The target was probable lipoate-protein ligase A, from bacteria.

Target sequence: MVIGSFQSYRNEVDPDGVARHGITVVRRISGGGAMFMEAGNCITYSLYVPQSLVDGISFADSYAFLDAWVMAALEKLGITAFYVPLNDIATEQGKIGGAAQKRLANGGMLHHVTMSYDIDADKMVEVLRIGKEKLSDKGTRSAKKRVDPLRRQTGLARTDIIKAMQEVFTERYGATESRITDAELAIARERVQSKFGTEEWLHRVP

Starting nanobody, numbered sequentially along the chain: EVQLVESGGGVVQPGGSLRLSCVASRIPFRFTDMAWYRQTPGNQRDWLATIFHDGSTFYADSVKGRFTVSRDNAKNTVYLQMNSLRPEDTALYYCRDIGSRYWGQGTLVTVSS

Folding the sequences together gives this model.
């Protein structure tokens, strides 16, 4: 389970639900709402790009600009999607994903998206407090939205959706496949110990 | 408000050609990615082609090699050149900003057998 940088843990997380199902709660560096995630139930991607890539484009329009390759991949799969302001991807059946961004002091930016593939709806209701009474006046609250996972909408395998996305990205941008290096992974583990795995960071919005 | 006006539809014989136009207004067209679709009565709209703001293109298998999408940013216009038309290409044709919910009225193409 991932909560946005500015969200109240108390407002978004059901502590009994996460304990019962063994769900790890993490706070990300980007804004936006809470997302329930499990292995194999989501499709996620991150773009790490220069801020100059979106020069002359509004913050609102930068989401559409950066996700256009995904929209084209969905069209190739027979899925007509659209943006719901500011940062959601939806079909006529409901929300399939949402984006968040973080602009960095070094001139880089993170744009990342989670799409719902196959949600355990019963578990989601037990771990998330979306649409429930406010327990804190602080932080950004998740909006209640009708979510319709891509598996139910399409009947496609998760790997077929990812393959179509990779094909469009590679054809458009000329990308080569690579992997996270051991050095990068070591830095990531250090960041878990010093920041993302700490109670201080998780509960920074009371 | 976004406005999309499709034109260039008409009646054509099998094997013929048509060029469709889509004039867009009230959008940042030079940054906007555009697509063409078609719809027959009682069916969902079928995606045909996408042209990104940088001019790169993608096509549905059903039209690849017969249809060509292009754009003129100075005129805020997207084109669909349709060649080797078949009776099954008879449909209402739409252009769209690929992230928008907005659908125009479309332009009718009839390929008479």
């Amino acid at each position: 389970m991932v909560i946005g940088s500015f969200q109240s843990y108390r407002n978004e997380v059901d502590p009994d639900g996460v304990a019962r199902h063994g769900i790890t709660v993490v706070r990300r560096i980007s804004g936006g709402g809470a997302m329930f995630m499990e292995a194999g139930n989501c499709i996620t991607y991150s773009l790490y790009v220069p801020q100059s890539l979106v020069d002359g484009i509004s913050f609102a329009d930068s989401y559409a600009f950066l996700d256009a390759w995904v929209m084209a991949a969905l069209e190739k799969l027979g899925i007509t999607a659209f943006y719901v302001p500011l940062n959601d991807i939806a079909t006529e059946q409901g929300k399939i994903g949402g984006a968040a961004q973080k602009r960095l002091a070094n001139g880089g930016m993170l744009h990342h998206v989670t799409m719902s593939y196959d949600i355990d709806a019963d578990k989601m209701v037990e771990v998330l407090r979306i649409g429930k009474e406010k327990l804190s006046d602080k932080g950004t609250r998740s909006a209640k939205k009708r979510v319709d996972p891509l598996r139910r909408q399409t009947g496609l395998a998760r790997t077929d959706i990812i393959k179509a996305m990779q094909e469009v990205f590679t054809e458009r941008y000329g990308a080569t496949e690579s992997r996270i290096t051991d050095a990068e992974l070591a830095i990531a583990r250090e960041r878990v110990q010093s920041k993302f795995g700490t109670e201080e960071w998780l509960h920074r919005v009371p | 408000e976004v406005q999309l006006v499709e034109s260039g539809g008409g009646v054509v014989q099998p094997g013929g050609s048509l060029r469709l136009s889509c004039v867009a207004s009230r959008i940042p067209f030079r940054f906007t990615d555009m697509a063409w679709y078609r719809q027959t009565p009682g069916n969902q709209r079928d995606w045909l082609a996408t042209i990104f703001h940088d001019g790169s293109t993608f096509y549905a298998d059903s039209v690849k090699g017969r249809f060509t999408v292009s754009r003129d940013n100075a005129k805020n216009t997207v084109y669909l050149q349709m060649n080797s038309l078949r009776p099954e290409d008879t449909a209402l044709y739409y252009c769209r900003d690929i992230g928008s919910r907005y659908w125009g009225q479309g332009t009718l193409v009839t390929v008479s057998s």

All structures and effects described here came from a structure prediction model rather than from measurement, and may not reflect real binding.

## F31S in CDR1

The first swap was F31S, at a binder phenylalanine that rested against I57 in a target loop. The model judged the variant highly detrimental. It could not place the binder reliably, probably because serine is too small and polar to cover an isoleucine. The starting design remained the template.

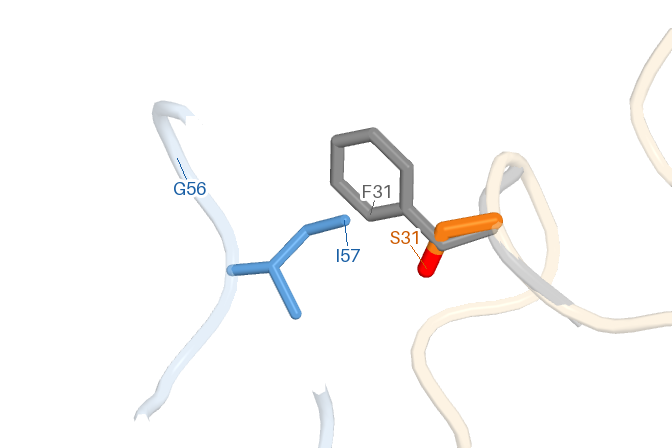
F31S overlaid on the earlier pose near target G56 and I57, with the old side chain gray, the new one orange and target residues blue. Dashes in these pictures mark polar contacts in a single prediction; some don't hold up in repeat predictions, and the text doesn't count them.

## I98S in CDR3

I98S replaced a binder isoleucine that lay against M71 on a target helix. With this swap, affinity was expected to fall sharply. No dependable binding mode emerged, suggesting that the methionine needed a hydrophobic partner. The template kept I98.

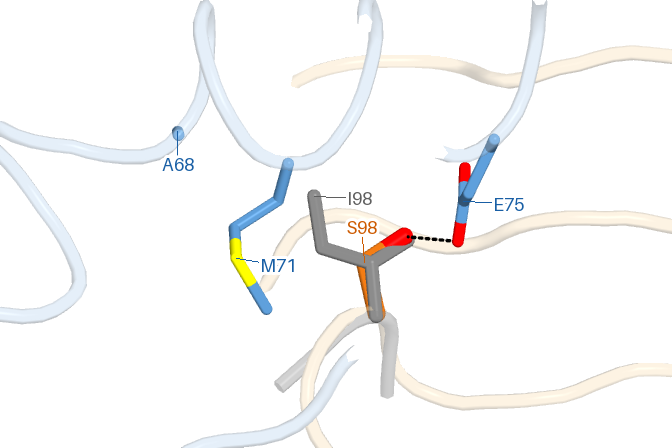
I98S with target A68, M71 and E75.

## F31I in CDR1

F31I put a branched aliphatic side chain in place of the ring touching target I57. The prediction was a better binder than the template. I31 kept the I57 contact and also reached target F65. Taken with the serine result, this suggested that the site wanted hydrophobic bulk but not necessarily a ring. This variant became the template.

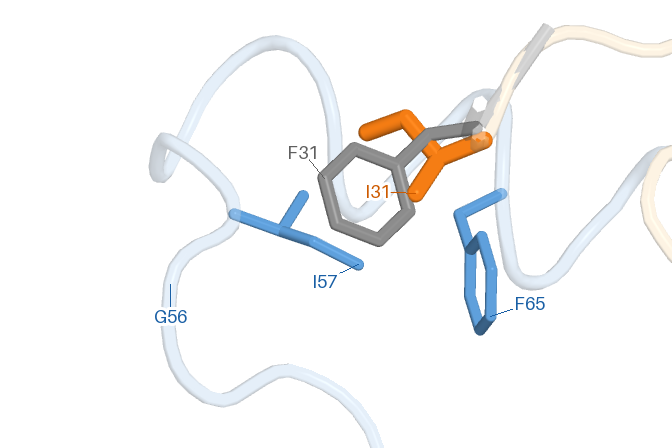
F31I with target G56, I57 and F65.

## F58A in CDR2

F58A trimmed a binder ring that lay across target V168, E171 and R172. Per the model, the swap probably lowered affinity. Alanine made no persistent contact, and two others disappeared: binder I31 with target F65, and binder F52 with target W69. A methyl group was presumably too short to reach the helix, and the template kept F58.

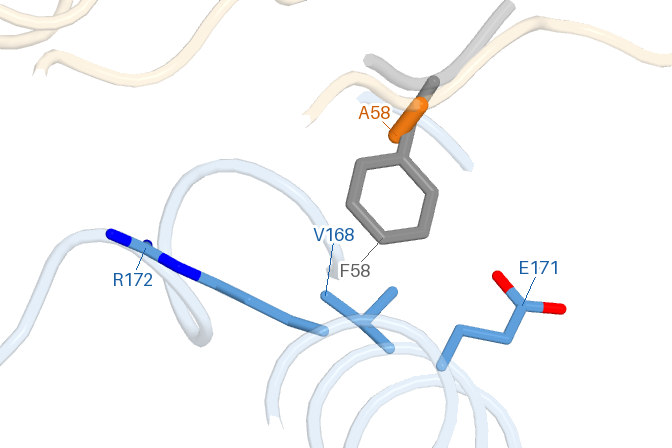
F58A with target V168, E171 and R172.

## R96V in CDR3

R96V removed a binder arginine that formed a salt bridge with target E75 and a hydrogen bond to the backbone of target A81. Versus the template, the variant was predicted to bind far worse. Its position on the target became uncertain. Valine can supply neither interaction and may have left E75 short of a partner, so R96 stayed.

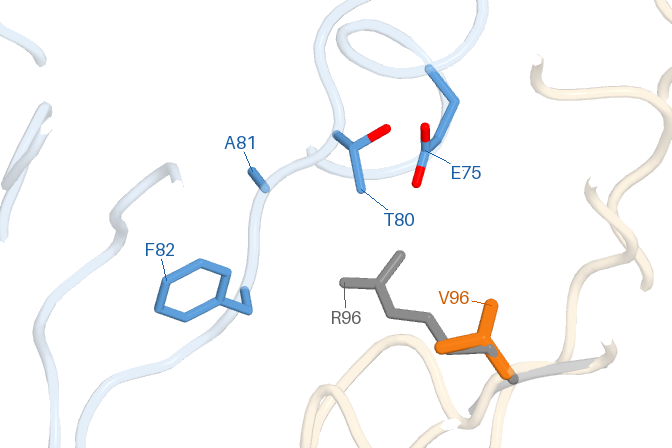
R96V overlaid on the earlier pose, with target E75, T80, A81 and F82.

## F52D in CDR2

F52D put a carboxylate where the binder's ring had packed against target A68, W69, A72 and R172. The swap came out as strongly detrimental in the prediction. The model found no convincing complex. Although R172 offered a positive charge nearby, the rest of this patch is nonpolar and was probably a costly place to bury an acid. The swap was dropped.

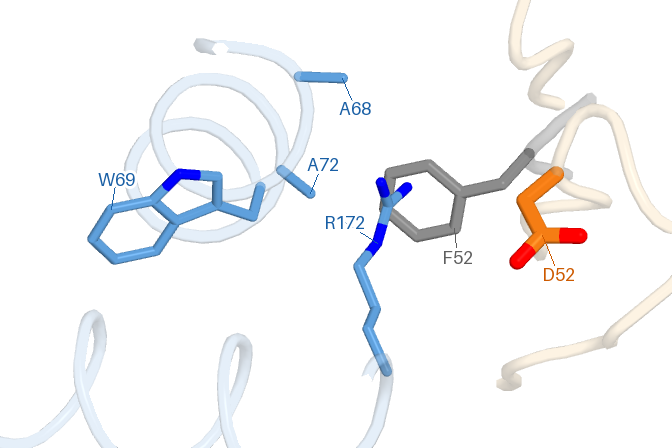
F52D with target A68, W69, A72 and R172.

## F52H in CDR2

F52H offered a different aromatic ring to the same target residues, A68, W69, A72 and R172. Affinity was expected to decrease steeply. Again there was no trustworthy pose. Histidine is smaller and more polar than phenylalanine, so a flat ring alone was apparently not enough. The template kept F52.

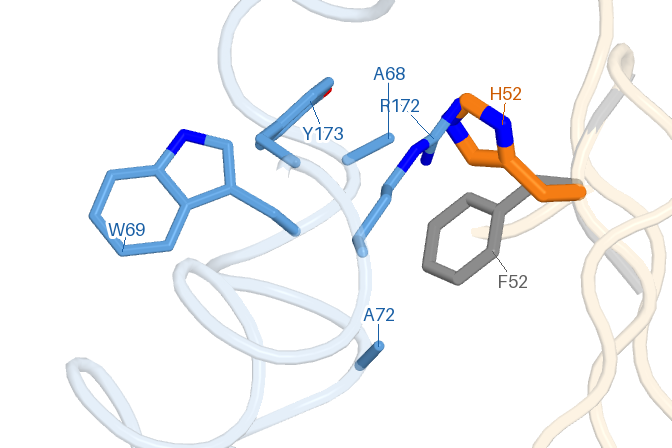
F52H overlaid on the earlier pose, with target A68, W69, A72, R172 and Y173.

## R96K in CDR3

R96K kept the positive charge of the binder residue that linked target E75 to the A81 backbone. The modelled result was a much poorer binder than the template. The complex was no longer well defined. With both lysine and valine failing, the likely requirement was arginine's longer, forked guanidinium group, which can donate hydrogen bonds to two partners at once. R96 was retained.

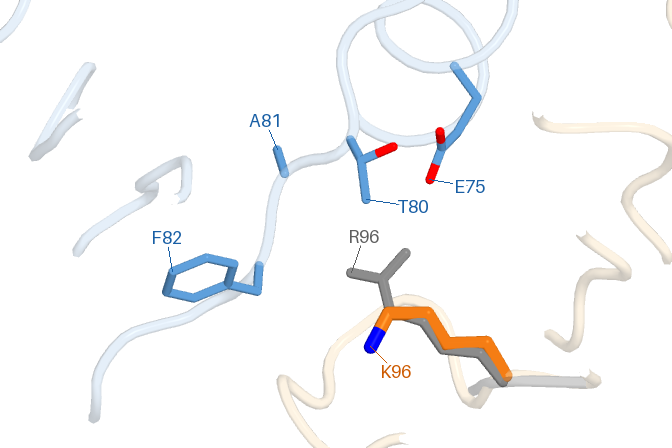
R96K overlaid on the earlier pose, with target E75, T80, A81 and F82.

## R101I in CDR3

R101I replaced a binder arginine that leaned on target F82 and paired with target E92. According to the model, this probably cost a great deal of affinity. No reliable arrangement was found. Isoleucine lacks the charge and reach that let arginine lie along a ring and meet an acid, which may explain the loss. The template was unchanged.

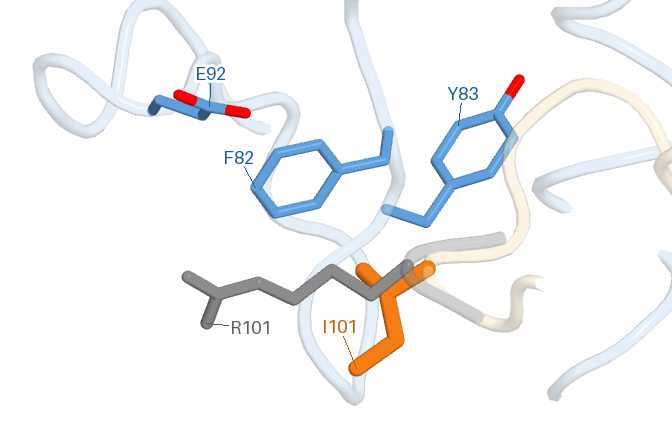
R101I with target F82, Y83 and E92.

## F58Q in CDR2

F58Q substituted a polar amide for the binder ring on target V168, E171 and R172. Against the template, predicted binding was far weaker. Q58 still touched V168 and gained a hydrogen bond to E171, but it lost R172, and binder F52 lost target W69. An exposed hydrogen bond probably repaid little of the lost nonpolar packing, though the contacts did not explain why the penalty exceeded alanine's. The swap was discarded.

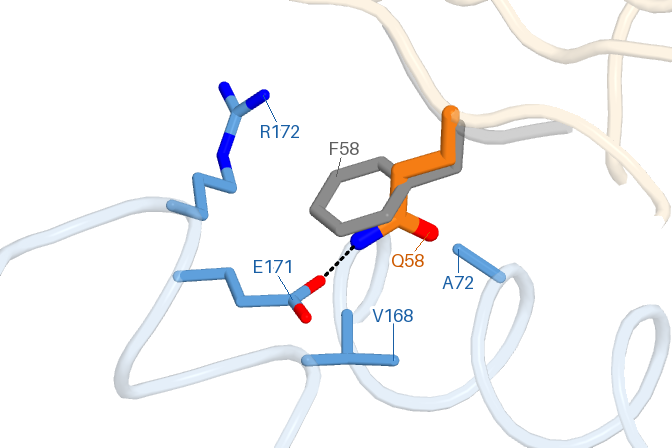
F58Q with target A72, V168, E171 and R172.

## G99E in CDR3

G99E added an acidic side chain to a binder glycine whose backbone hydrogen-bonded to the backbone of Y83, in a target strand. The model rated the variant severely detrimental. It did not settle on a pose. Such a bond holds the two chains close together, probably leaving little room for a long, charged group. The template kept G99.

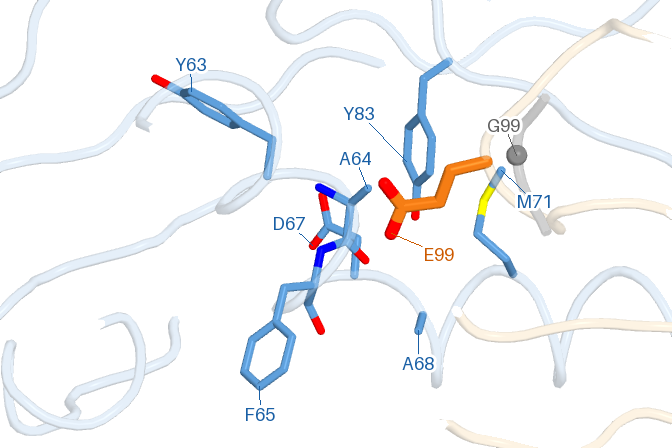
G99E overlaid on the earlier pose, with target Y63, A64, F65, D67, A68, M71 and Y83.

## F52V in CDR2

F52V placed a small hydrophobic residue at the binder position covering target A68, W69, A72 and R172. A large drop in affinity was expected. The binder could not be docked with confidence. Valine presumably could not span the patch, so the three swaps here together pointed to a need for both size and nonpolar character. F52 stayed.

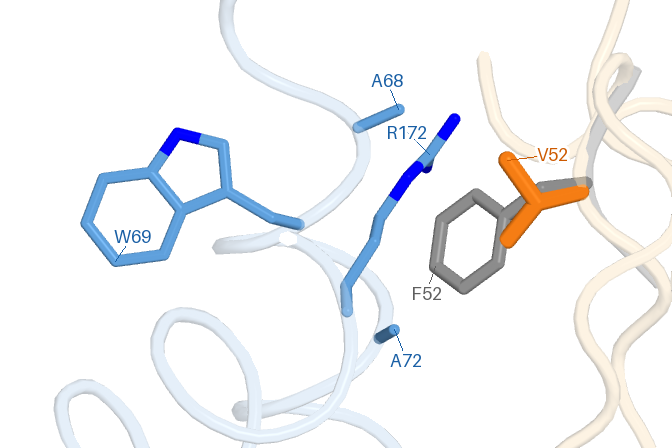
F52V overlaid on the earlier pose, with target A68, W69, A72 and R172.

## G99L in CDR3

G99L introduced an uncharged side chain at the binder's backbone link to target Y83. This was likely a far poorer binder than the template, by the model's account. The pose was again unresolved. Since leucine fared as badly as glutamate, crowding seemed a better explanation than charge. The swap was not kept.

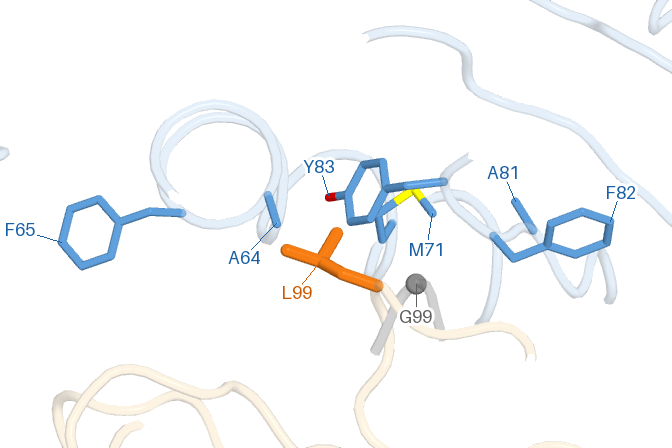
G99L overlaid on the earlier pose, with target A64, F65, M71, A81, F82 and Y83.

## F58M in CDR2

F58M exchanged the binder ring on target V168, E171 and R172 for a flexible thioether chain. Per the model, it probably boosted affinity. M58 kept V168 but traded the other two contacts for target A72 and K76, while binder F52 lost target W69. Methionine is longer than alanine and less polar than glutamine, and it could apparently bend toward a second helical segment more readily than the ring. This variant, carrying F31I and F58M, became the template.

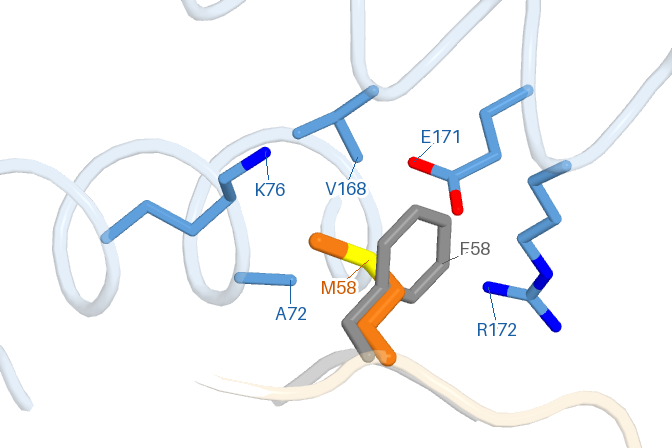
F58M with target A72, K76, V168, E171 and R172.

## R101W in CDR3

R101W replaced the binder arginine whose only steady contact in this template was target F82. Versus the template, the variant was computed to bind much worse. No credible pose remained. Tryptophan might have stacked on F82, but like isoleucine it lacks a long, flexible, cationic side chain, which this spot near target E92 seemed to prefer. R101 stayed.

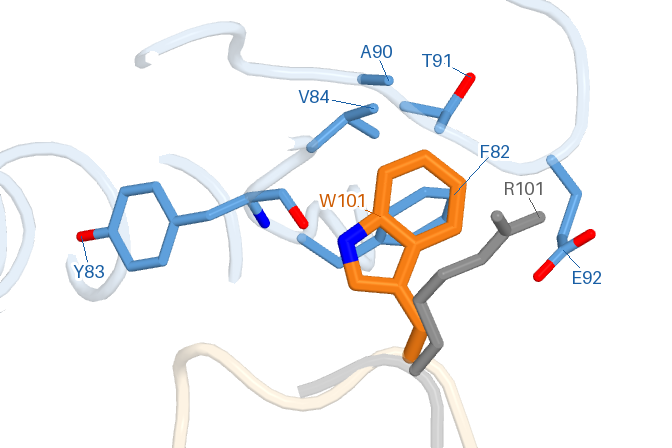
R101W overlaid on the earlier pose, with target F82, Y83, V84, A90, T91 and E92.

## G99L with M58 present

G99L was tried again on the newer template, where binder G99 still bonded to the backbone of target Y83. The predicted effect was very detrimental. The binder's placement was once more uncertain, so M58 had apparently done nothing to make room for leucine. The template stood.

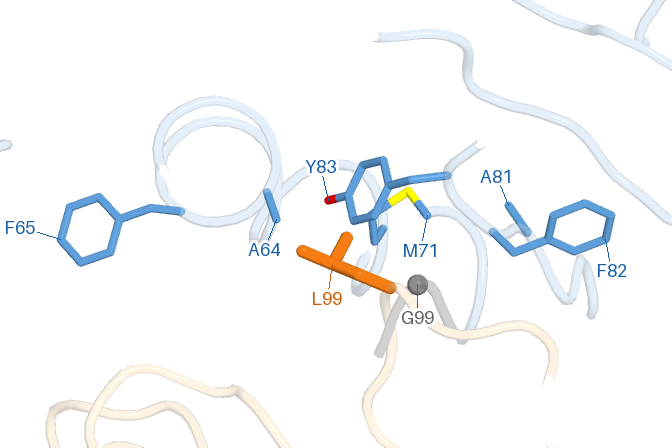
G99L overlaid on the pose of the M58 template, with target A64, F65, M71, A81, F82 and Y83.

## G99S in CDR3

G99S added a hydroxymethyl group to the binder glycine paired with target Y83. With this swap, affinity was expected to increase. S99 preserved the backbone hydrogen bond and made no new contact, so the contacts alone did not explain the gain. Serine may have been small enough to fit where glutamate and leucine were not, while making the loop less floppy. G99S joined the template.

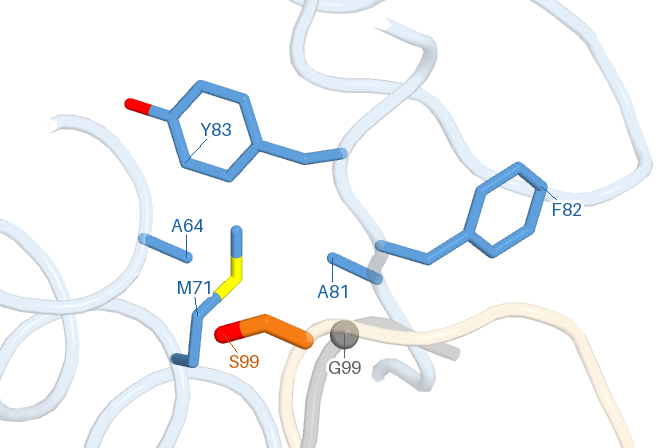
G99S with target A64, M71, A81, F82 and Y83.

## P28Y in CDR1

P28Y replaced a binder proline that only grazed target D61. The prediction was a far poorer binder than the template. The model could not position it with any certainty. So faint a contact hardly accounted for this; proline may have been shaping the loop that carries I31, or tyrosine may have been too bulky. The swap was left out.

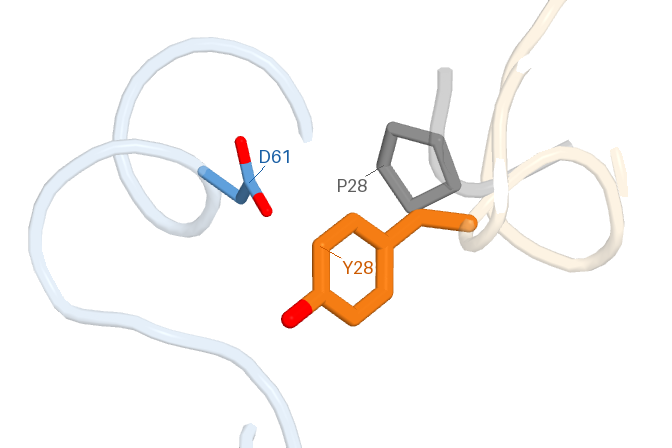
P28Y overlaid on the earlier pose, with target D61.

## The resulting design

The best design carried F31I, F58M and G99S. It was predicted to bind far better than the starting nanobody, with a confidently modelled interface.

Final sequence: EVQLVESGGGVVQPGGSLRLSCVASRIPFRITDMAWYRQTPGNQRDWLATIFHDGSTMYADSVKGRFTVSRDNAKNTVYLQMNSLRPEDTALYYCRDISSRYWGQGTLVTVSS

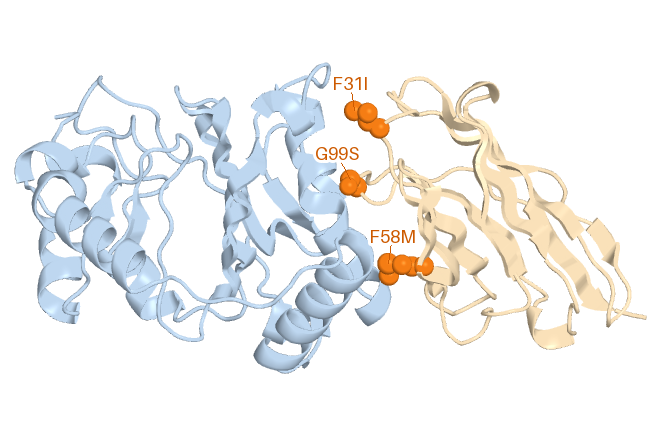
The final complex, with the target pale blue, the binder pale orange and the side chains that differ from the start shown as orange spheres.

## What the target wants

The predictions favored nonpolar side chains of the right size along the target's helical face. Binder I31 covered target I57 and F65, binder F52 covered A68, A72 and R172, binder M58 reached A72, K76 and V168, and binder I98 lay on A68, M71 and E75. Small or polar replacements at these positions were disfavored, even one that added a hydrogen bond.

The model also favored arginine at binder 96, linking target E75 to the A81 backbone, and at binder 101, against target F82 and E92. Binder 99 needed to stay small, preferably serine, for its backbone bond to target Y83. Further support came from positions never varied: binder Y37 and W47 at target E75, W47 also at K76, binder H53 at target F65, and binder D54 and S56 at target R172.

On these predictions, a binder should avoid shrinking F52 or making it polar, replacing either arginine (even R96 with lysine), adding bulk at 99, or treating P28 as free to change just because it made so little contact.